User: The target is a DUF6961 family protein from Sphingomonadales: MSPTREQELWALILWVEKHHGEDGTAYITERIGHFTATDESGGVELWEGVEQRFARLTVATEDQPH

The starting antibody Fv is: VH: EVQLVESGPALVKPTQTLTLTCSFSGFSLSDGVVLVSWIRQPPGKALEWLALILILGDLDYITYSSSLKTRLTISKDTSKSQVVLTMTNMDPVDTATYYCARLPLLDDEDDDELGLWGRGTLVTVSS VL: QPVLTQPPSASGTPGQRVTISCSGSSSNIARLDISWYQQVPGTAPKLLIYGNNKRASGVPDRFSGSKSATSASLAISGLQSEDEADYYCAAIDILRNKGVVFGGGTKLTVL

Co-folded model of the target and the binder:
């Protein structure tokens, strides 16, 4: 059975952290640039999804209204 | 309708291996992203995390408590809607109520399935 | 693995506001998802707060959560006698494959 988009994004997020650690954001930015330069909109959409989720999981939140 | 139920022996002898099964009803382990964990609580004491499995359909990512890692194995069987924990070389200090739980993730949107715990099963380790 | 430190006990009278703290003694919890659980004696834990400040379904508005870089807080306003229970914070670190840490628990007594 093919993975769902959410499953695919989580798998990529975990892969990026494992292999790139603190360089993960830079790696994601490079992947977006690559697919943008080759006009591959599917790759851009995928890696923009990775970017959004990875940023949320690596940024502290405090005193947010409910 | 949505439930987690632990099953396994109530009494285990020292040195034996404990096998616990967490059975899920009312939702599918193969859909979406599901985080399942085993936690125990000795009588009158604090919660102690044992293991987790992050289920991504056919893929999974597993983490164990560092102090118990060599004794623990967690696995899934999505076709049976089950997660199984084994713990080797049981000792009387392992006497506790054992829980399975679906833990929340930051981006989860399905509140009815988040943070659900089974009722727990007491495992006594004694001769 | 970070250690989460909670006060062993807290107390208040009906109608008051009580805050229970959860602090990382040797590590930064800024990147971790903090959740809070209520355990009434003899029962399984029940989720109150997840994602640092989101209330679980069915949890009254008087429960709220917050987090800073090094500590998290559960606030209970309008304290009621049925709030007498044990409260646990937990931190989940899936991304760095560190698992879950529970605090030692806080016994809340309603006077």
């Amino acid at each position: 059975m093919s993975p769902t988009r959410e499953q695919e994004l989580w798998a990529l997020i975990l892969w990026v952290e494992k292999h790139h650690g603190e360089d993960g954001t830079a790696y994601i930015t490079e992947r977006i640039g690559h697919f943008t330069a080759t006009d591959e909109s599917g790759g851009v959409e995928l890696w923009e999804g990775v970017e959004q989720r990875f940023a949320r999981l690596t940024v502290a939140t405090e005193d947010q209204p409910h | 309708e949505v439930q987690l139920v632990e099953s396994g022996p109530a009494l285990v002898k020292p040195t034996q291996t404990l096998t616990l099964t967490c059975s899920f009803s009312g939702f599918s382990l193969s859909d979406g992203v599901v985080l399942v964990s085993w936690i125990r609580q000795p009588p009158g004491k604090a919660l102690e995390w044992l293991a987790l499995i992050l289920i991504l359909g056919d893929l999974d990512y597993i983490t164990y408590s560092s102090s118990l890692k060599t004794r623990l194995t967690i696995s899934k069987d999505t076709s049976k809607s089950q997660v199984v924990l084994t713990m080797t070389n049981m000792d009387p200090v392992d006497t506790a109520t054992y829980y399975c739980a679906r833990l929340p993730l930051l981006d989860d949107e399905d509140d009815d399935e988040l943070g659900l715990w089974g009722r727990g099963t007491l495992v006594t380790v004694s001769s | 693995q970070p250690v989460l430190t909670q006060p062993p006990s807290a107390s208040g009278t009906p109608g008051q506001r009580v805050t229970i703290s959860c602090s990382g003694s040797s590590s930064n919890i800024a990147r971790l998802d903090i959740s809070w659980y209520q355990q009434v004696p003899g029962t399984a834990p029940k989720l109150l707060i997840y994602g640092n400040n989101k209330r679980a379904s069915g949890v009254p508005d008087r429960f709220s959560g917050s987090k800073s870089a090094t500590s998290a807080s559960l606030a209970i306003s309008g304290l009621q006698s049925e709030d007498e229970a044990d409260y646990y914070c937990a931190a989940i670190d899936i991304l760095r494959n560190k698992g879950v840490v529970f605090g030692g628990g806080t016994k809340l007594t309603v006077l």

Where do they meet?

Model: All structures and binding outcomes here come from modelling, not measurement. Antibody residues carry HC (heavy chain) or LC (light chain) and are numbered sequentially along each chain; unlabelled residues are the target's.

HC CDR1 and CDR2 meet a helix bearing Gln7, Trp10 and Leu14. HC CDR3 reaches Arg53 and Arg56 on another helix, while LC CDR3 touches Ile13, Glu17 and Leu57.

User: With HC Leu56→Thr + LC Asn53→Ser, would binding get stronger?

Model: No, it is predicted to weaken, and the pose becomes uncertain. HC Leu56 rests against Gln7, Trp10 and Ala11, while LC Asn53 has no stable contact. Losing hydrophobic surface at HC 56 is the likelier cause.

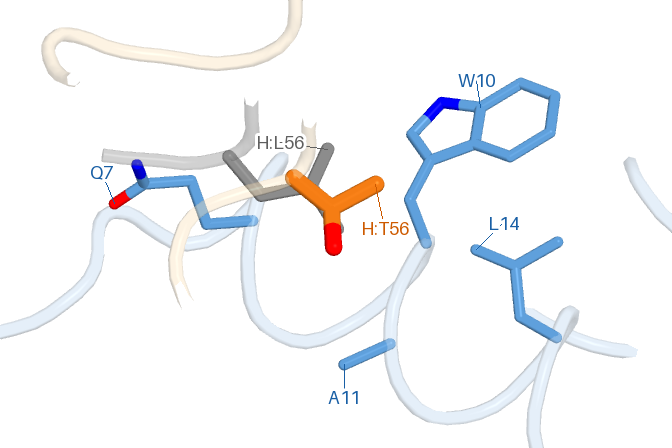
HC Leu56→Thr near Gln7, Trp10 and Ala11, with the old side chain gray, the new orange and target residues blue. Dashes in these pictures mark polar contacts in a single prediction; the text counts only contacts that most of the models share.

User: Does binding rise after HC Asp107→Glu + LC Arg96→Asn?

Model: No, predicted binding falls sharply, with no reliable pose. HC Asp107 forms salt bridges with Arg53 and Arg56, and LC Arg96 touches Glu17. Lengthening the acid or removing the positive charge could upset these pairings.

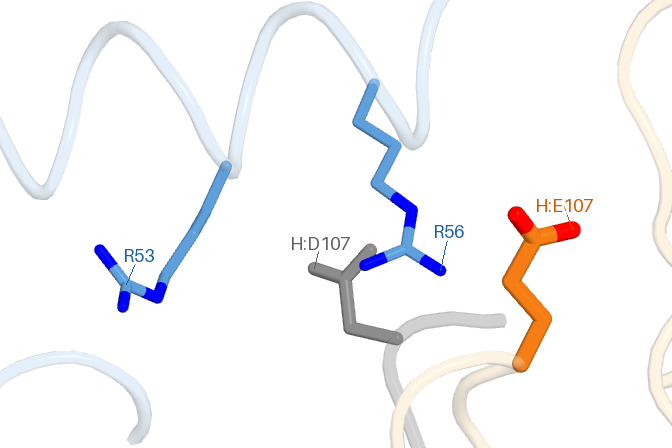
HC Asp107→Glu with Arg53 and Arg56.

User: Does HC Leu54→Arg sacrifice binding strength?

Model: Yes, the predicted loss is large and the pose unresolved. The leucine lies against Trp10, in a hydrophobic patch that probably accommodates a long, charged side chain poorly.

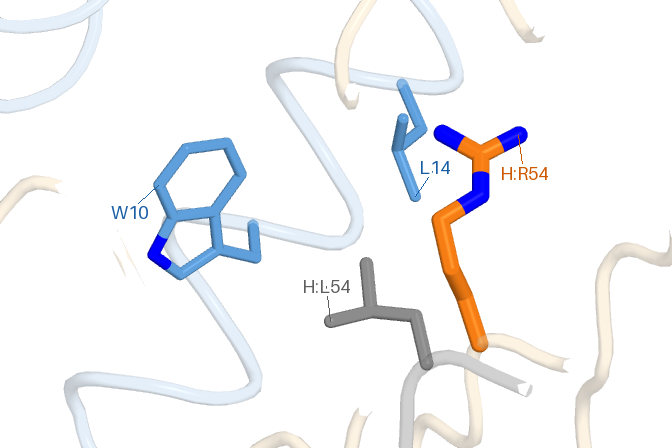
HC Leu54→Arg with Trp10 and Leu14.

User: Is HC Leu56→Pro + HC Asp107→Leu + LC Ala30→Ile harmful or helpful?

Model: Very harmful in the prediction, which settles on no pose. Proline may distort the loop facing Trp10, and leucine cannot form salt bridges. LC Ala30 only grazes the loop around Val59. Their effects cannot be separated.

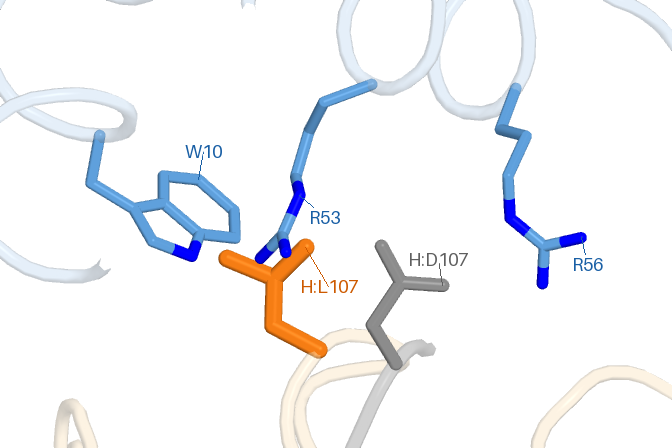
HC Asp107→Leu, laid onto the earlier pose, with Arg53 and Arg56.

User: Does the HC Glu113→Asp candidate show enhanced affinity?

Model: No, predicted affinity is comparable. The pose shifts, but neither acid holds a target contact. The starting design remains the current lead.

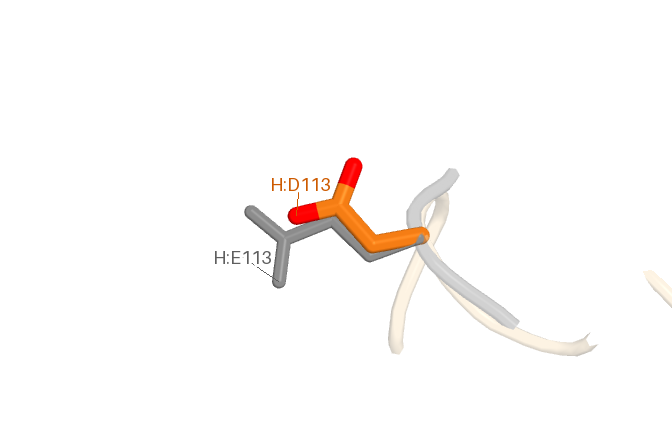
HC Glu113→Asp, with no target residue close enough to draw.

User: Would LC Arg31→Lys strengthen binding?

Model: No, it is expected to stay about the same. Arginine brushes Leu57 and Thr58; lysine keeps the charge and makes similarly faint contacts nearby.

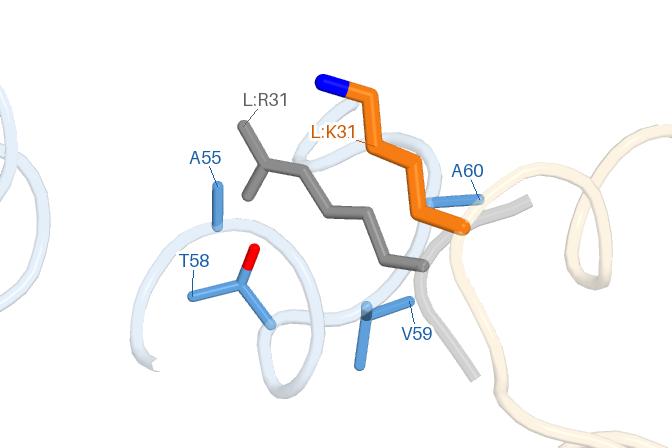
LC Arg31→Lys near Ala55, Thr58 and Val59, with the old binder laid onto the new pose.

User: Does binding rise after HC Asp111→Gly + LC Ala56→Pro + LC Arg96→Lys?

Model: Yes, predicted binding rises, making this the current lead. LC Lys96 adds a salt bridge to the existing Glu17 contact. The other positions have no lasting target contact, but the pose shifts, so they may contribute indirectly.

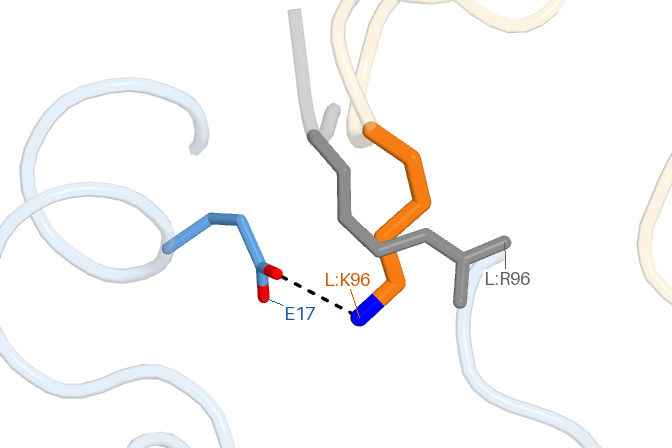
LC Arg96→Lys with Glu17.

User: Does LC Asp93→Ala sacrifice strength?

Model: No, modelled strength improves, and this becomes the current lead. Aspartate has no stable contact, whereas alanine sits against Thr58. LC Ile94 gains a backbone hydrogen bond with Leu57, and LC Pro2 and LC Asn28 reach Val59. Although some contacts elsewhere go, removing the charge seems to let the loops settle together.

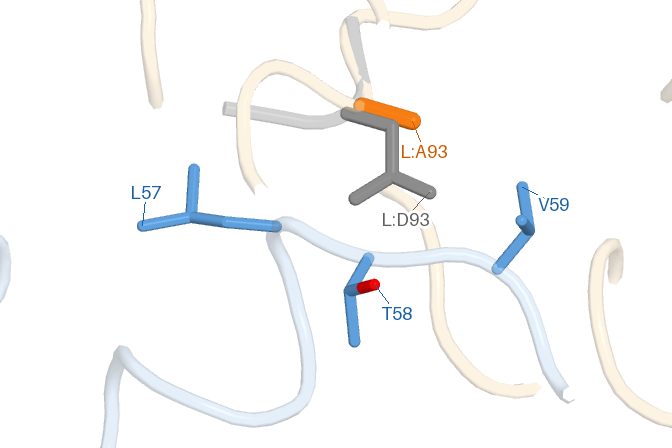
LC Asp93→Ala near Leu57, Thr58 and Val59, with the old binder laid onto the new pose.

User: Is HC Gly32→Ser + LC Pro56→Ala + LC Lys96→Arg harmful or helpful?

Model: Neither; it is computed as roughly neutral. In the current lead, LC Lys96 has a backbone hydrogen bond to Glu17. Arginine keeps it, adds a salt bridge and reaches Gly21 and Glu22. However, HC 32 loses its hydrogen bond to Gln7, perhaps cancelling the gain. LC 56 stays out of contact.

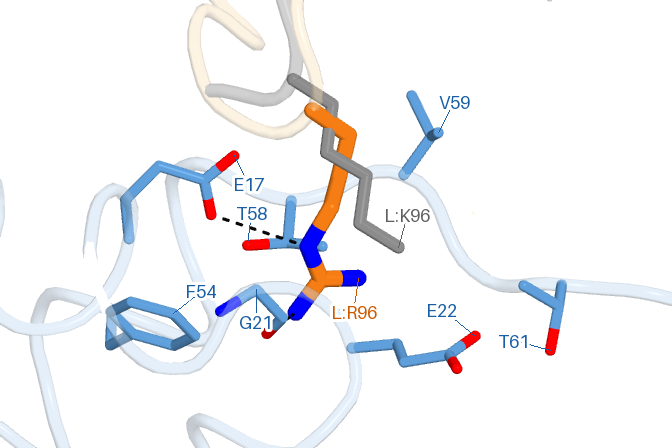
LC Lys96→Arg with Glu17, Gly21 and Glu22.

User: Does HC Leu54→Tyr + LC Asp33→Trp enhance affinity over the current lead?

Model: No, predicted affinity is greatly diminished. Tyrosine makes fuller contact with Trp10 and Leu14, but tryptophan replaces a salt bridge to Arg56 with mere packing. The pose shifts and LC Leu95 loses its backbone bond to Leu57, suggesting the added bulk fits badly.

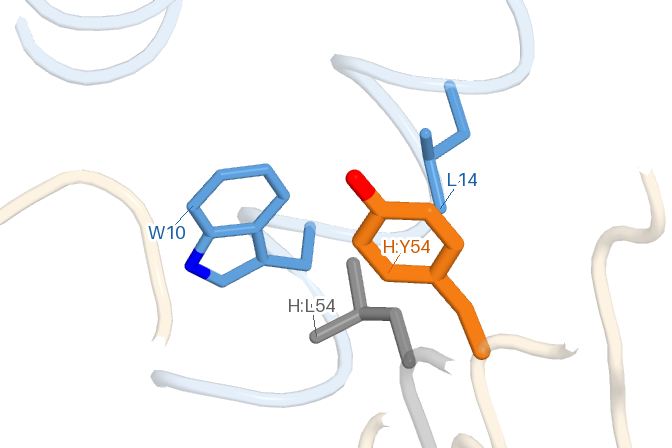
HC Leu54→Tyr with Trp10 and Leu14.

User: With HC Leu56→Phe + LC Arg31→Lys + LC Lys98→Arg, would binding get stronger?

Model: No, it is predicted to weaken. Phenylalanine spreads onto Gln7 and Leu14, but LC 31 loses the hydrogen bond it now makes to Ala55's backbone, and LC 98 loses a faint touch on Gln64. Broader contact evidently need not mean a better fit.

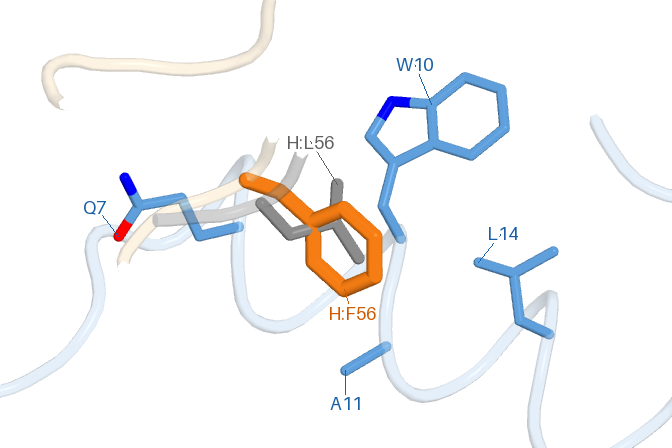
HC Leu56→Phe with Gln7, Trp10, Ala11 and Leu14.

User: Does binding rise after HC Val33→Met + HC Glu109→His + LC Asp33→Glu?

Model: No, it falls in the model. Histidine removes a like-charge approach to Glu6, and LC Glu33 keeps the Arg56 salt bridge. But methionine retains only Trp10 of valine's Glu6, Gln7 and Trp10 contacts, and neighbouring backbone bonds to Gln7 disappear, which may explain the drop.

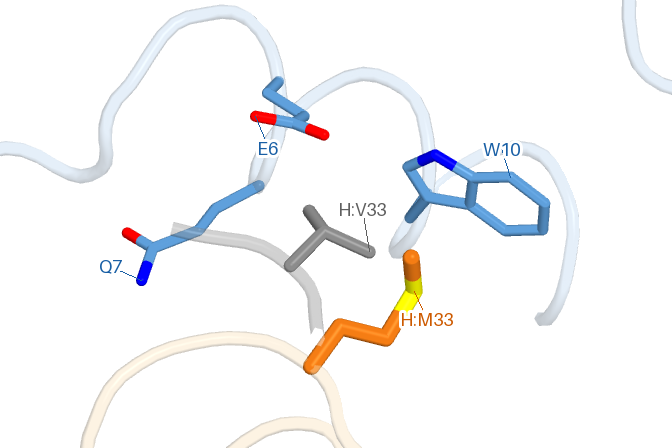
HC Val33→Met with Glu6, Gln7 and Trp10.

User: Does HC Tyr61→Ala + LC Ile92→Val sacrifice strength?

Model: Yes, heavily, by prediction. HC 61 still touches Leu14, and LC 92 still skims Arg56 and Leu57. Both side chains shrink, possibly leaving gaps, but the contacts hardly explain so large a loss.

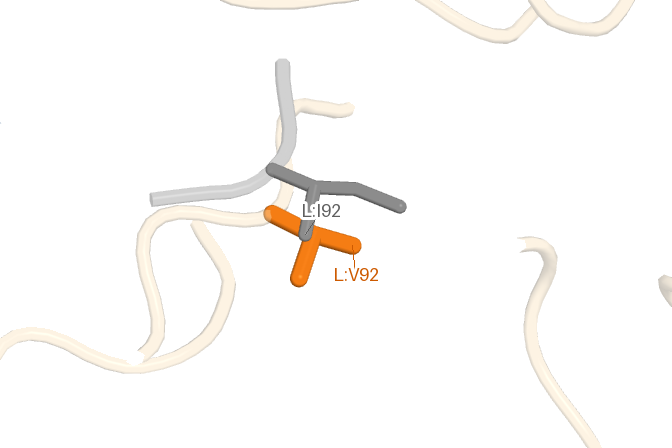
LC Ile92→Val, with no target residue close enough to draw.

User: Is HC Ser30→Gly + HC Val33→Thr harmful or helpful?

Model: Harmful, as modelled. HC 30 and HC Gly32 lose their backbone bonds to Gln7, and threonine keeps only Trp10. A more flexible, more polar loop may hold this helix less well.

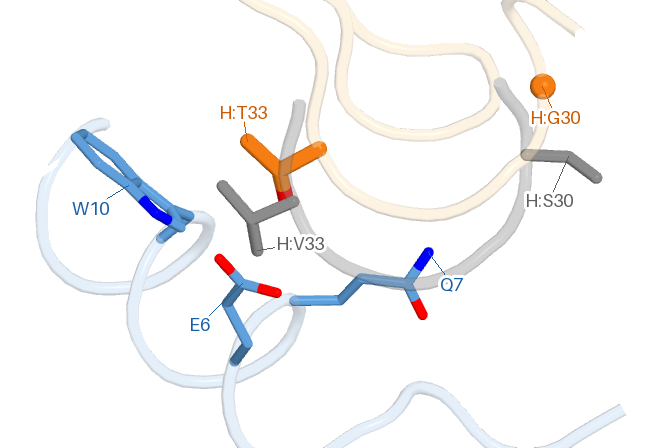
HC Ser30→Gly + HC Val33→Thr with Glu6, Gln7 and Trp10.

User: Does the LC Ile92→Leu + LC Lys96→Arg candidate show enhanced affinity?

Model: Yes, predicted affinity is enhanced, and it becomes the current lead. Leucine turns a glancing contact with Leu57 into real packing. Arginine forms a salt bridge with Glu17 and reaches Gly21, Glu22 and Thr58, although the HC backbone bonds to Gln7 go. The same arginine appeared in a neutral candidate, so leucine may matter, but neither change is isolated.

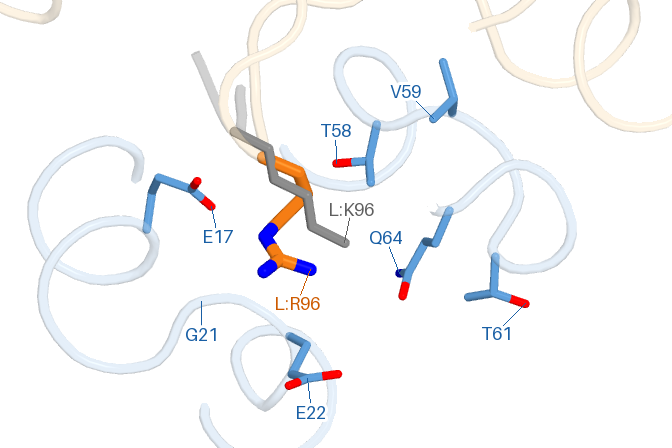
LC Lys96→Arg with Glu17, Gly21, Glu22 and Thr58.

User: Would HC Tyr61→Ser + LC Leu32→Phe + LC Leu95→Val strengthen binding?

Model: No, it is expected to weaken greatly. Phenylalanine firms up contact with Thr58 and Val59, but serine loses Glu17, valine loses Ile13, and LC Ile94 loses its backbone bond to Leu57. Both candidates that shrink HC Tyr61 fare badly, hinting that its ring matters.

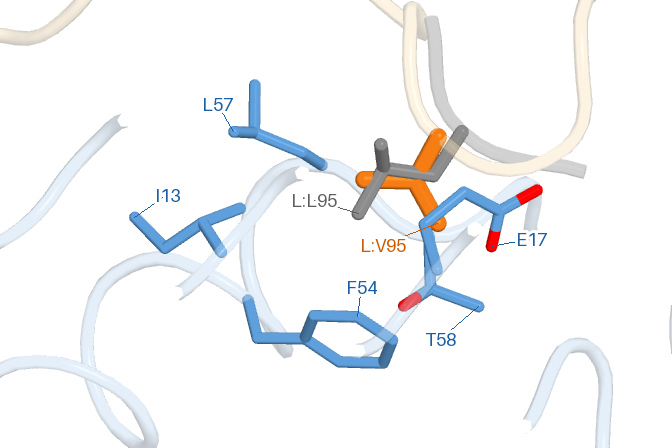
LC Leu95→Val with Ile13, Glu17, Phe54 and Leu57.

User: Does binding rise after LC Val100→Leu?

Model: No, the prediction stays flat. Neither side chain engages the target, and the current lead stands.

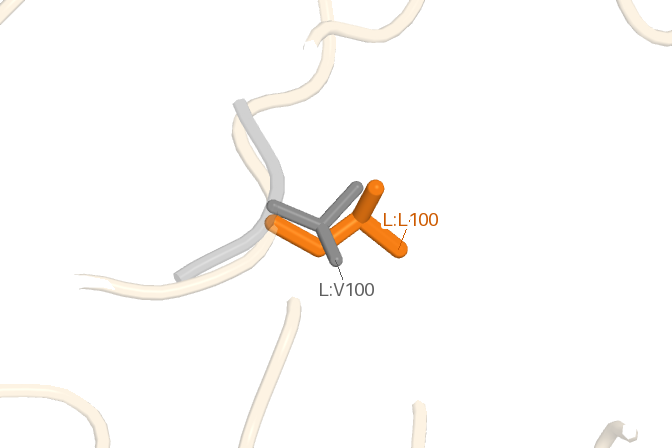
LC Val100→Leu, with no target residue close enough to draw.

User: Does HC Val33→Leu + LC Asp33→Asn + LC Ala93→Gln sacrifice strength?

Model: Yes, the computed loss is large. Leucine loses Glu6 and Gln7, and asparagine gives up the Arg56 salt bridge. Glutamine presses on Thr58 and Val59, while LC hydrogen bonds to the Ala55 and Ala60 backbones vanish, possibly through crowding.

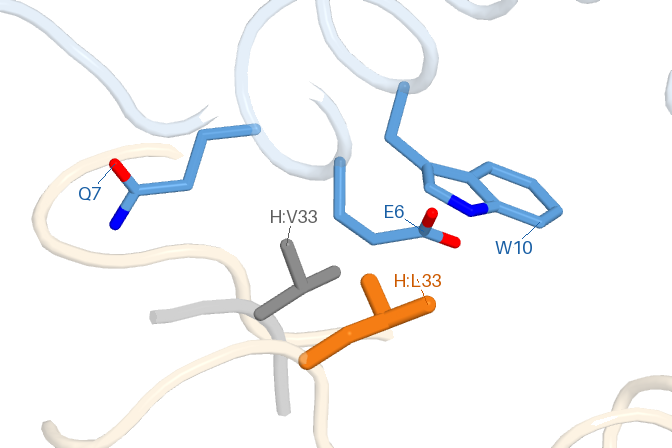
HC Val33→Leu with Glu6, Gln7 and Trp10.

User: Which design is best overall, and what does this target want?

Model: The best carries HC Asp111→Gly + LC Ala56→Pro + LC Ile92→Leu + LC Asp93→Ala, with LC 96 back at arginine. It is predicted to bind far better than the start, with a confidently modelled interface: VH: EVQLVESGPALVKPTQTLTLTCSFSGFSLSDGVVLVSWIRQPPGKALEWLALILILGDLDYITYSSSLKTRLTISKDTSKSQVVLTMTNMDPVDTATYYCARLPLLDDEDGDELGLWGRGTLVTVSS VL: QPVLTQPPSASGTPGQRVTISCSGSSSNIARLDISWYQQVPGTAPKLLIYGNNKRPSGVPDRFSGSKSATSASLAISGLQSEDEADYYCAALAILRNKGVVFGGGTKLTVL

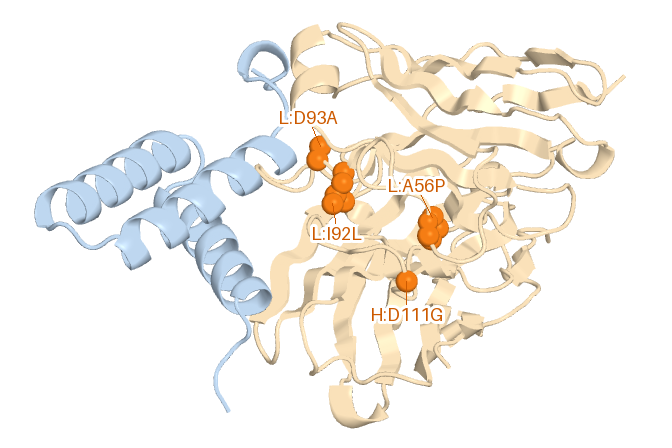
The final complex, target pale blue and binder pale orange, with side chains that differ from the start as orange spheres.

Around Trp10 and Leu14, the predictions favor moderate hydrophobic side chains at HC Val33, HC Leu54 and HC Leu56, with aromatic HC Tyr61 alongside. They favor complementary charges: HC Asp107 at Arg53, LC Asp33 at Arg56, and a basic LC 96 at Glu17. Near Leu57, they favor leucines at LC 92 and LC 95 and a small, uncharged LC 93, with LC CDR3 bonding to the target's backbone.

They disfavor arginine at HC 54 and, judging from combined changes, shrinking HC Tyr61, replacing HC Val33 or HC Leu56, or removing the acids that face the target's arginines. Conservative changes away from the contact surface make little predicted difference.